Designing a nanobody against a YdhG-like protein

The target is a YdhG-like domain-containing protein from Chloroflexota: MTAIDDYLTTVEPSKRKELDRIRALAKQTVPDAEEAIVYGMPTLKYRNKPLLGFAARKNHIGIYPYSGQVIETLQDQLQDYSSSKGAIRIPLDRPISEEMLQQIIHLRLLQITHS

The binder starts as this nanobody, numbered sequentially rather than by an antibody scheme: QVQLQESGGGLVQAGGSLRLSCAASGGTLTRYLMAWFRQAPGKAREFAAGILGIAGVTDYEDSVKGRFTISRDNAKNTMYLQMNSLKPEDTAVYYCAALSLRSPDVSYKPETFDYWGKGTQVTVSS

Modelled complex:
Amino acid sequence: MTAIDDYLTTVEPSKRKELDRIRALAKQTVPDAEEAIVYGMPTLKYRNKPLLGFAARKNHIGIYPYSGQVIETLQDQLQDYSSSKGAIRIPLDRPISEEMLQQIIHLRLLQITHS
Amino acid sequence: QVQLQESGGGLVQAGGSLRLSCAASGGTLTRYLMAWFRQAPGKAREFAAGILGIAGVTDYEDSVKGRFTISRDNAKNTMYLQMNSLKPEDTAVYYCAALSLRSPDVSYKPETFDYWGKGTQVTVSS
């Protein structure tokens, strides 16, 4: 039982299913990541820094790499999604691919471990 | 199991250029963090340049920025390091290396990399 489990009980089923998938893929990518709630949303942390946030929104899933630089670096690959400085908006009918999610995570992870 | 083979090393005068190649077999380069490391005599193996995943995001050690360009050709499954404006302090054995993106410890530290080439010598004379 984690704080992310508690959050997910409040999420409608179709969004919960997608958030569970994102959570599982992210933990497979970085097994040492710790679960938390940061800014009111599910977040994985690595070495006490936020690695990846993922939350239900009204009409989409939000992905939050905690780095505007990660989003900017991947802007060409993210053209199919709406994005802002800190957020990527994933429509429920066009879920994020495993490869794209891993790319986001690895770029953020390199920021955490390198700088 | 990825196998890596460097080529393109040699002797060059300061200010000159070399292009290193790293041919890969047994795996697709876009599934890895690929990097060039170099080891000067009597020194530790150090990160020089990296290229990450499908997006091909590049990064460089500060002393080579603007002089070295990492690239790859996905069709040939080959990574390159174009080295321009070479200096005597660039003299080293250059290694290509691959780190699986399924690894929990993704970094540019040499000890995290799973696969290594045998290295190619680059010697820059004054």

Every structure here is predicted, and every verdict on binding is computed from those structures rather than measured.

Problem: What happens if the binder's CDR3 loop takes two changes, proline 104 to serine and tyrosine 108 to phenylalanine?

Solution: The candidate is less likely to bind, by the model. Neither it nor the starting design is placed reliably on the target, so contacts cannot say why.

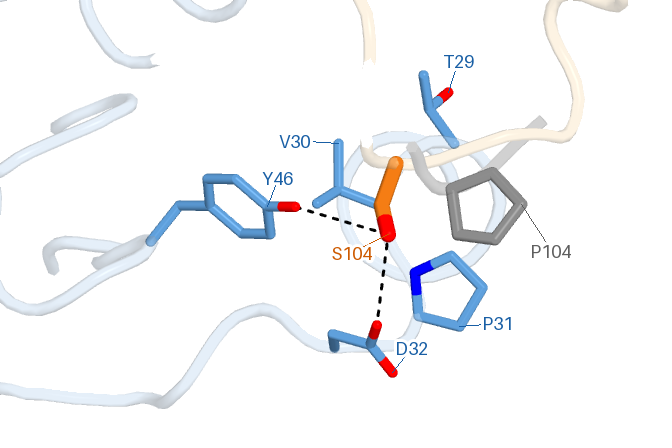
Proline 104 to serine near target Thr29, Val30, Pro31, Asp32 and Tyr46, with the old side chain gray, the new one orange and target residues blue. Throughout, dashed lines are the polar contacts of just the one model drawn; only those that persist from model to model count as bonds in the text.

Problem: How does the starting design respond to proline 104 to leucine?

Solution: This is predicted to diminish binding. Leucine frees the backbone from proline's ring, but the binder's position remains uncertain.

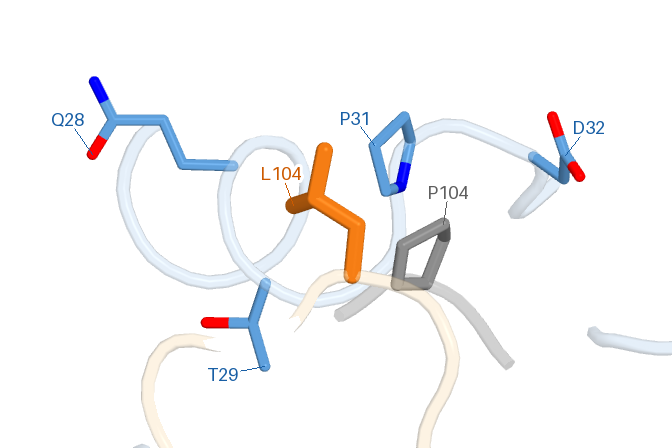
Proline 104 to leucine, with target Gln28, Thr29, Pro31 and Asp32.

Problem: What about serine 103 to alanine with serine 107 to alanine, both in CDR3?

Solution: The modelled interface deteriorates. Two hydroxyls are removed, but without a dependable pose we cannot tie the result to either.

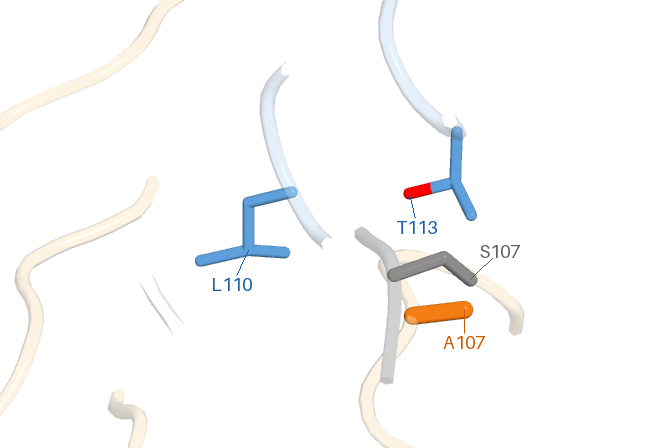
Serine 107 to alanine, with target Leu110 and Thr113.

Problem: What follows from tyrosine 108 to asparagine?

Solution: A predicted loss. A small amide replaces the aromatic ring, and there are still no trustworthy contacts to interpret.

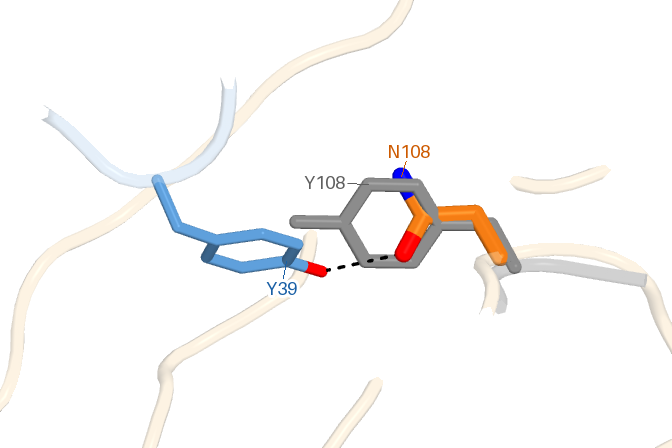
Tyrosine 108 to asparagine near target Tyr39, with the old binder laid onto the new pose.

Problem: In CDR2, what does glycine 53 to serine do?

Solution: It makes binding less likely, by the model. Serine restricts the backbone more than glycine, but the pose stays unresolved and the cause unknown.

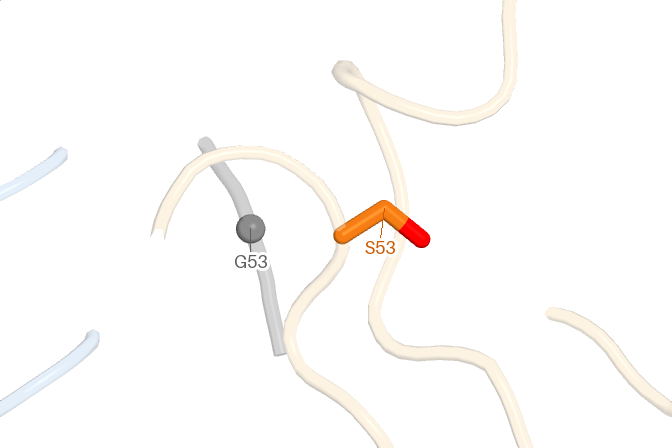
Glycine 53 to serine, with the old binder laid onto the new pose and no target residue close enough to draw.

Problem: Also in CDR2, how do alanine 55 to leucine and glycine 56 to alanine fare?

Solution: They bring a large predicted gain, and this becomes the best design so far. The binder now has a defined pose. Its Leu55 rests against the target's helical residues Gln77, Met100 and Gln103, with a backbone hydrogen bond to Gln103, which Ala56 only grazes. Leucine may supply a hydrophobic anchor while alanine steadies the loop, though their contributions are not separated.

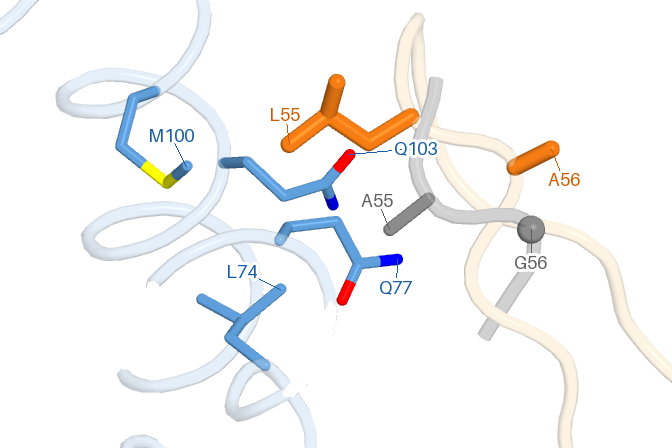
Alanine 55 to leucine and glycine 56 to alanine, with target Leu74, Gln77, Met100 and Gln103.

Problem: Building on that design, what comes of leucine 101 to glycine and aspartate 105 to alanine in CDR3?

Solution: The modelled interface deteriorates sharply, and the pose becomes unreliable. The binder's Leu101 lay against target His106, while Asp105 formed a hydrogen bond to target Tyr46 and a salt bridge to Arg47. Losing either side chain could be responsible.

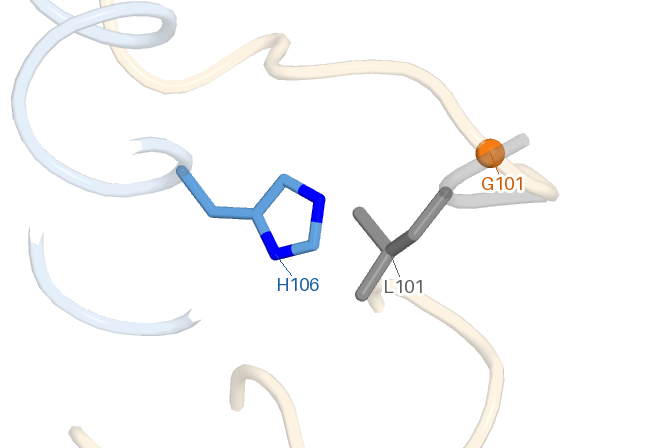
Leucine 101 to glycine beside target His106, with the variant laid onto the earlier design's pose.

Problem: Suppose we combine aspartate 105 to glycine with serine 107 to aspartate?

Solution: Binding is predicted to diminish greatly, with no settled pose. Glycine cannot hold target Tyr46 and Arg47, and the binder's Ser107, which touched target His114, becomes charged. An acid two positions along apparently cannot stand in for Asp105.

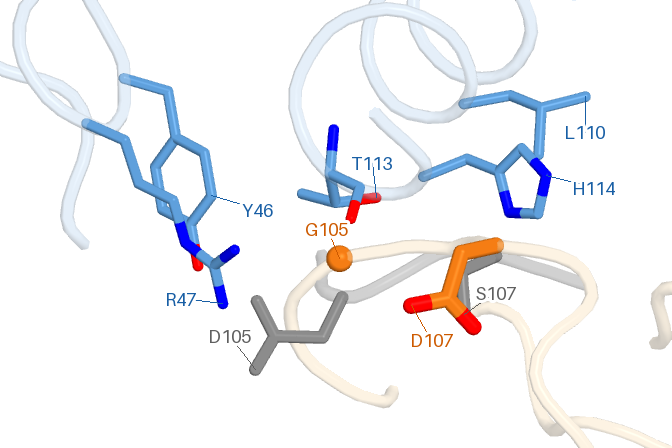
Aspartate 105 to glycine and serine 107 to aspartate, laid onto the earlier design's pose, with target Tyr46, Arg47, Leu110, Thr113 and His114.

Problem: What does proline 104 to leucine do in the best design so far?

Solution: It gives a large predicted loss. The binder's Pro104 nestled against target Val30, Tyr46 and Leu109, and with leucine the placement turns uncertain. Both are nonpolar, so the difference may lie in how they shape this version of the loop.

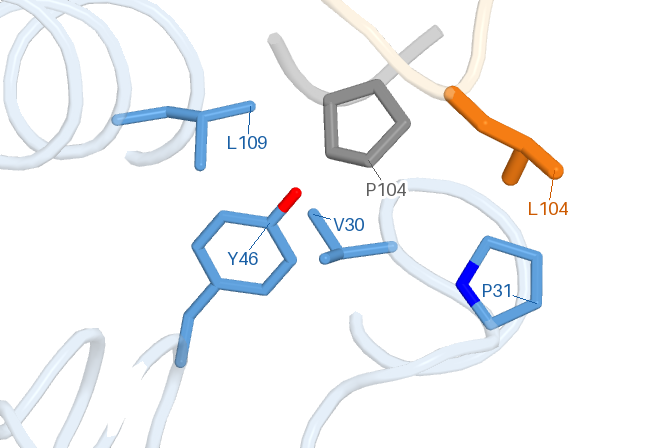
Proline 104 to leucine, with target Val30, Pro31, Tyr46 and Leu109.

Problem: How does isoleucine 54 to valine, in CDR2, work with aspartate 105 to glycine?

Solution: The candidate is far less likely to bind, by the model, and has no dependable pose. Valine shortens a side chain that leaned on target Glu99, and glycine removes the link to Tyr46 and Arg47. Losing Asp105 is a recurring suspect, but it is not isolated.

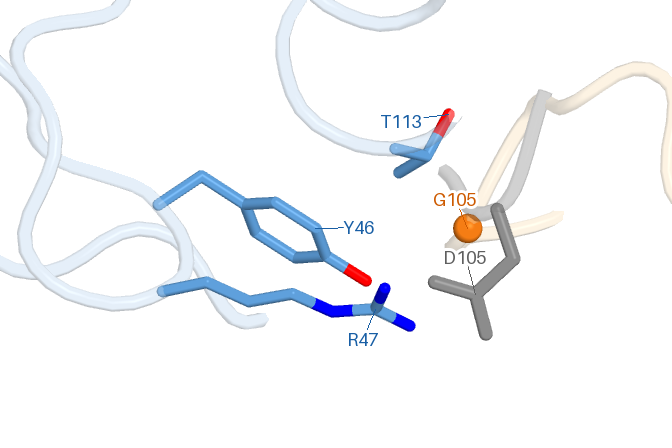
Aspartate 105 to glycine, with target Tyr46, Arg47 and Thr113.

Problem: What is the effect of glycine 53 to serine plus proline 104 to isoleucine?

Solution: The modelled interface deteriorates badly, leaving the pose in doubt. The binder's Gly53 only brushed target Gln103, whereas Pro104 met Val30, Tyr46 and Leu109. Either change could alter a loop's shape, since serine is less flexible than glycine and isoleucine branches close to the backbone.

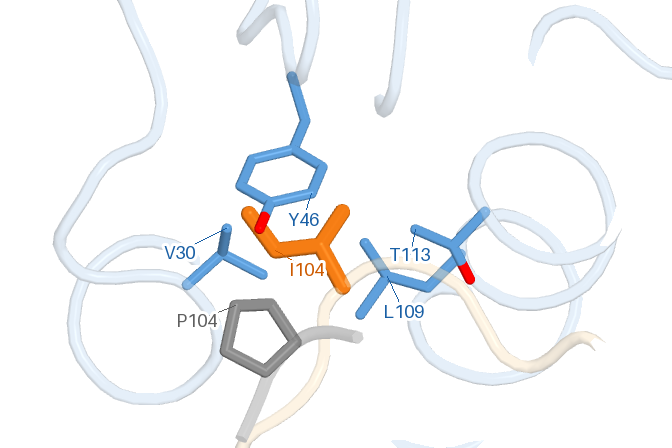
Proline 104 to isoleucine, laid onto the earlier design's pose, with target Val30, Tyr46, Leu109 and Thr113.

Problem: And leucine 55 to glycine with aspartate 105 to threonine?

Solution: A steep predicted loss follows, with no reliable placement. Glycine has no side chain to offer target Gln77, Met100 and Gln103, and neutral threonine cannot form a salt bridge with Arg47. Both loops probably lose a foothold at once.

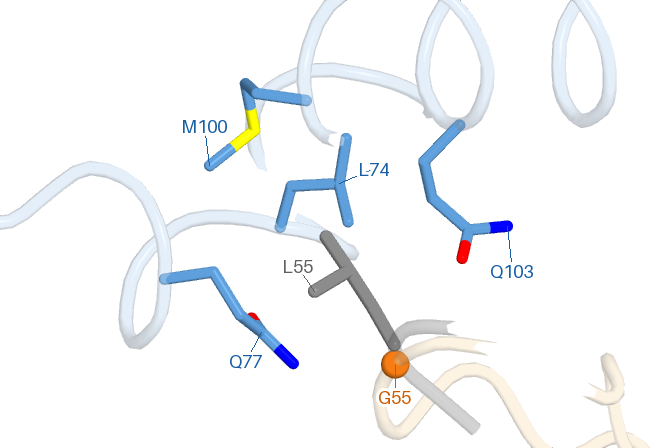
Leucine 55 to glycine, laid onto the earlier design's pose, with target Leu74, Gln77, Met100 and Gln103.

Problem: What if proline 104 to leucine comes with valine 106 to leucine, also in CDR3?

Solution: The pair is predicted to boost binding, and this is now the best design so far. The binder's Leu104 keeps proline's partners, target Val30, Tyr46 and Leu109. Its Leu106 lies against target His106 and Leu110, where valine met Leu109 and Leu110, and retains a backbone hydrogen bond to Thr113. Binder Asp105 also gains contact with target Thr113, and binder Lys109 with target Ser115.

Leu104 alone fared much worse, so Leu106 makes the difference in this setting, perhaps by reseating the loop on the helix. We cannot tell how it would do beside proline.

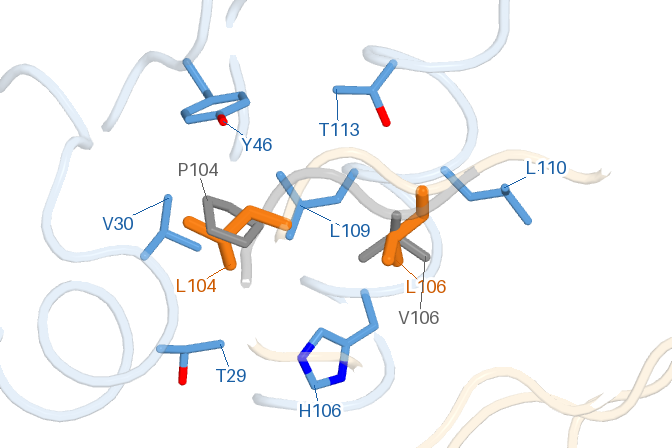
Valine 106 to leucine and proline 104 to leucine, with target Thr29, Val30, Tyr46, His106, Leu109, Leu110 and Thr113.

Problem: From there, what does serine 107 to leucine do?

Solution: Binding becomes much less likely, by the model. Leucine touches target His114 just as serine did, but the binder's Lys109 loses target Ser115. A bulky, nonpolar group may displace this end of the loop, though the contacts explain little of so large a drop.

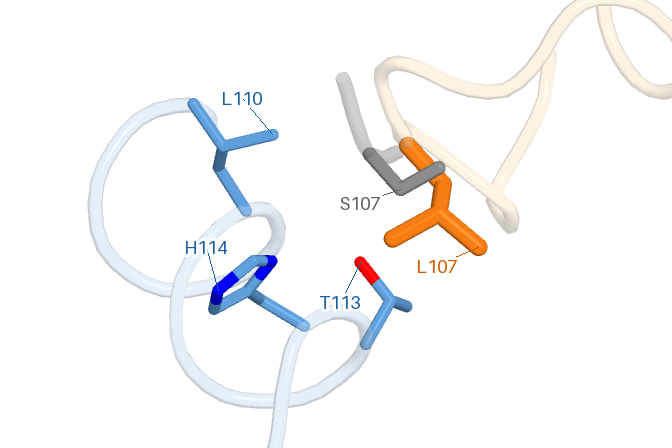
Serine 107 to leucine, with target Leu110, Thr113 and His114.

Problem: How do aspartate 105 to methionine and leucine 106 to valine turn out?

Solution: They are predicted to diminish binding severely, and the pose becomes uncertain. The binder's Asp105 engaged target Tyr46, Arg47 and Thr113, and methionine lacks its charge. Valine shortens the side chain that met target His106 and Leu110, recreating the unfavorable Leu104 and Val106 pairing. Either could account for the result.

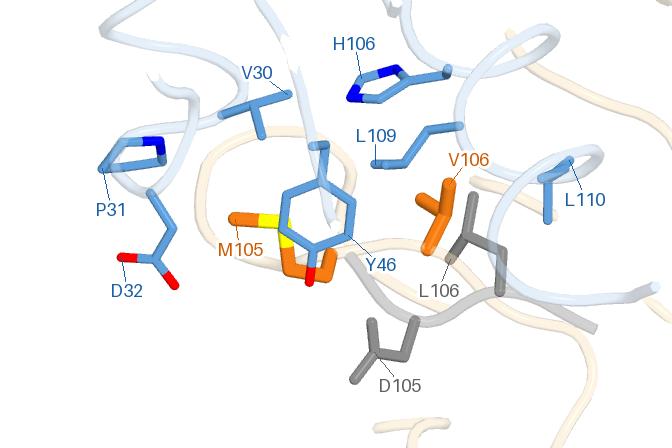
Leucine 106 to valine and aspartate 105 to methionine, with target Val30, Pro31, Asp32, Tyr46, His106, Leu109 and Leu110.

Problem: What comes of serine 103 to threonine in CDR3?

Solution: The modelled interface improves, making this the best design so far. Serine had no consistent partner, and threonine only skims target Tyr46. However, binder Leu106 now also reaches target Leu109, and binder Ser107 forms a hydrogen bond to target His114. The added methyl group may work indirectly by settling the loop.

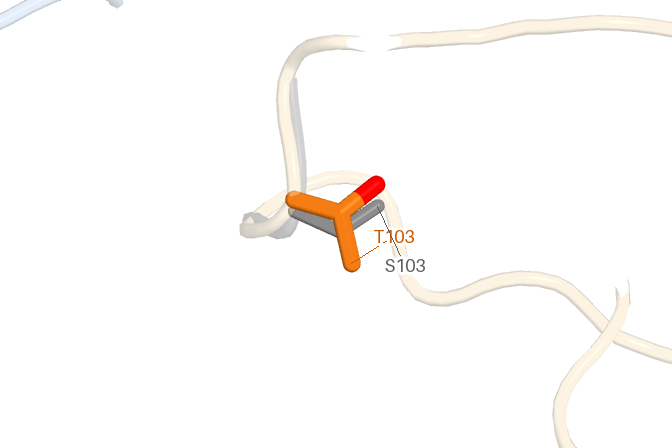
Serine 103 to threonine, with no target residue close enough to draw.

Problem: In CDR1, what does arginine 31 to serine do?

Solution: Predicted binding is essentially unchanged, and the change is not kept. Neither side chain makes lasting contact with the target, which probably explains why removing the charge matters so little.

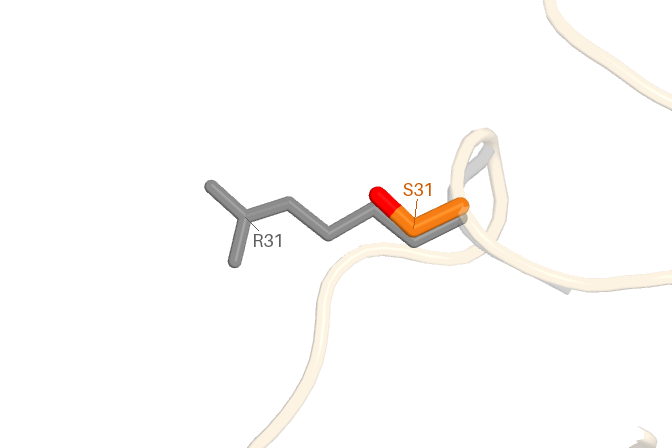
Arginine 31 to serine, with no target residue close enough to draw.

The best design overall carries Leu55, Ala56, Thr103, Leu104 and Leu106. It has a confidently modelled interface and is predicted to be far more likely to bind than the starting design.

Its sequence is: QVQLQESGGGLVQAGGSLRLSCAASGGTLTRYLMAWFRQAPGKAREFAAGILGILAVTDYEDSVKGRFTISRDNAKNTMYLQMNSLKPEDTAVYYCAALSLRTLDLSYKPETFDYWGKGTQVTVSS

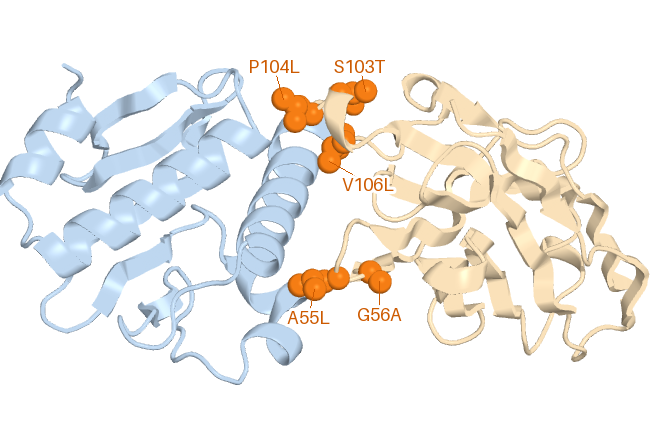
The final complex, with the target pale blue, the binder pale orange and side chains that differ from the start as orange spheres.

For this target, the predictions favor nonpolar side chains along its helices. In CDR2, binder Leu55 covers target Met100 and Gln103, with Ala56 next to it, while Leu52, Ile54 and Val57 extend the contact from target Glu99 to Leu107. In CDR3, binder Leu101 meets target His106, Leu104 meets Val30, Tyr46 and Leu109, and Leu106 spans His106, Leu109 and Leu110. Binder Tyr108 lies against target Leu110 and His114.

They also favor a few well-placed polar groups: an aspartate at binder position 105 for target Tyr46 and Arg47, a small hydroxyl at 107 for target His114, and threonine at 103, probably for loop shape. Backbone hydrogen bonds to target Gln103, Thr113 and His114 complete the interface.

The predictions argue against leucine at binder position 107, and against leucine at 104 while 106 remains valine. Replacing Asp105 also looks risky: every candidate that did so fared far worse, although each carried a second change.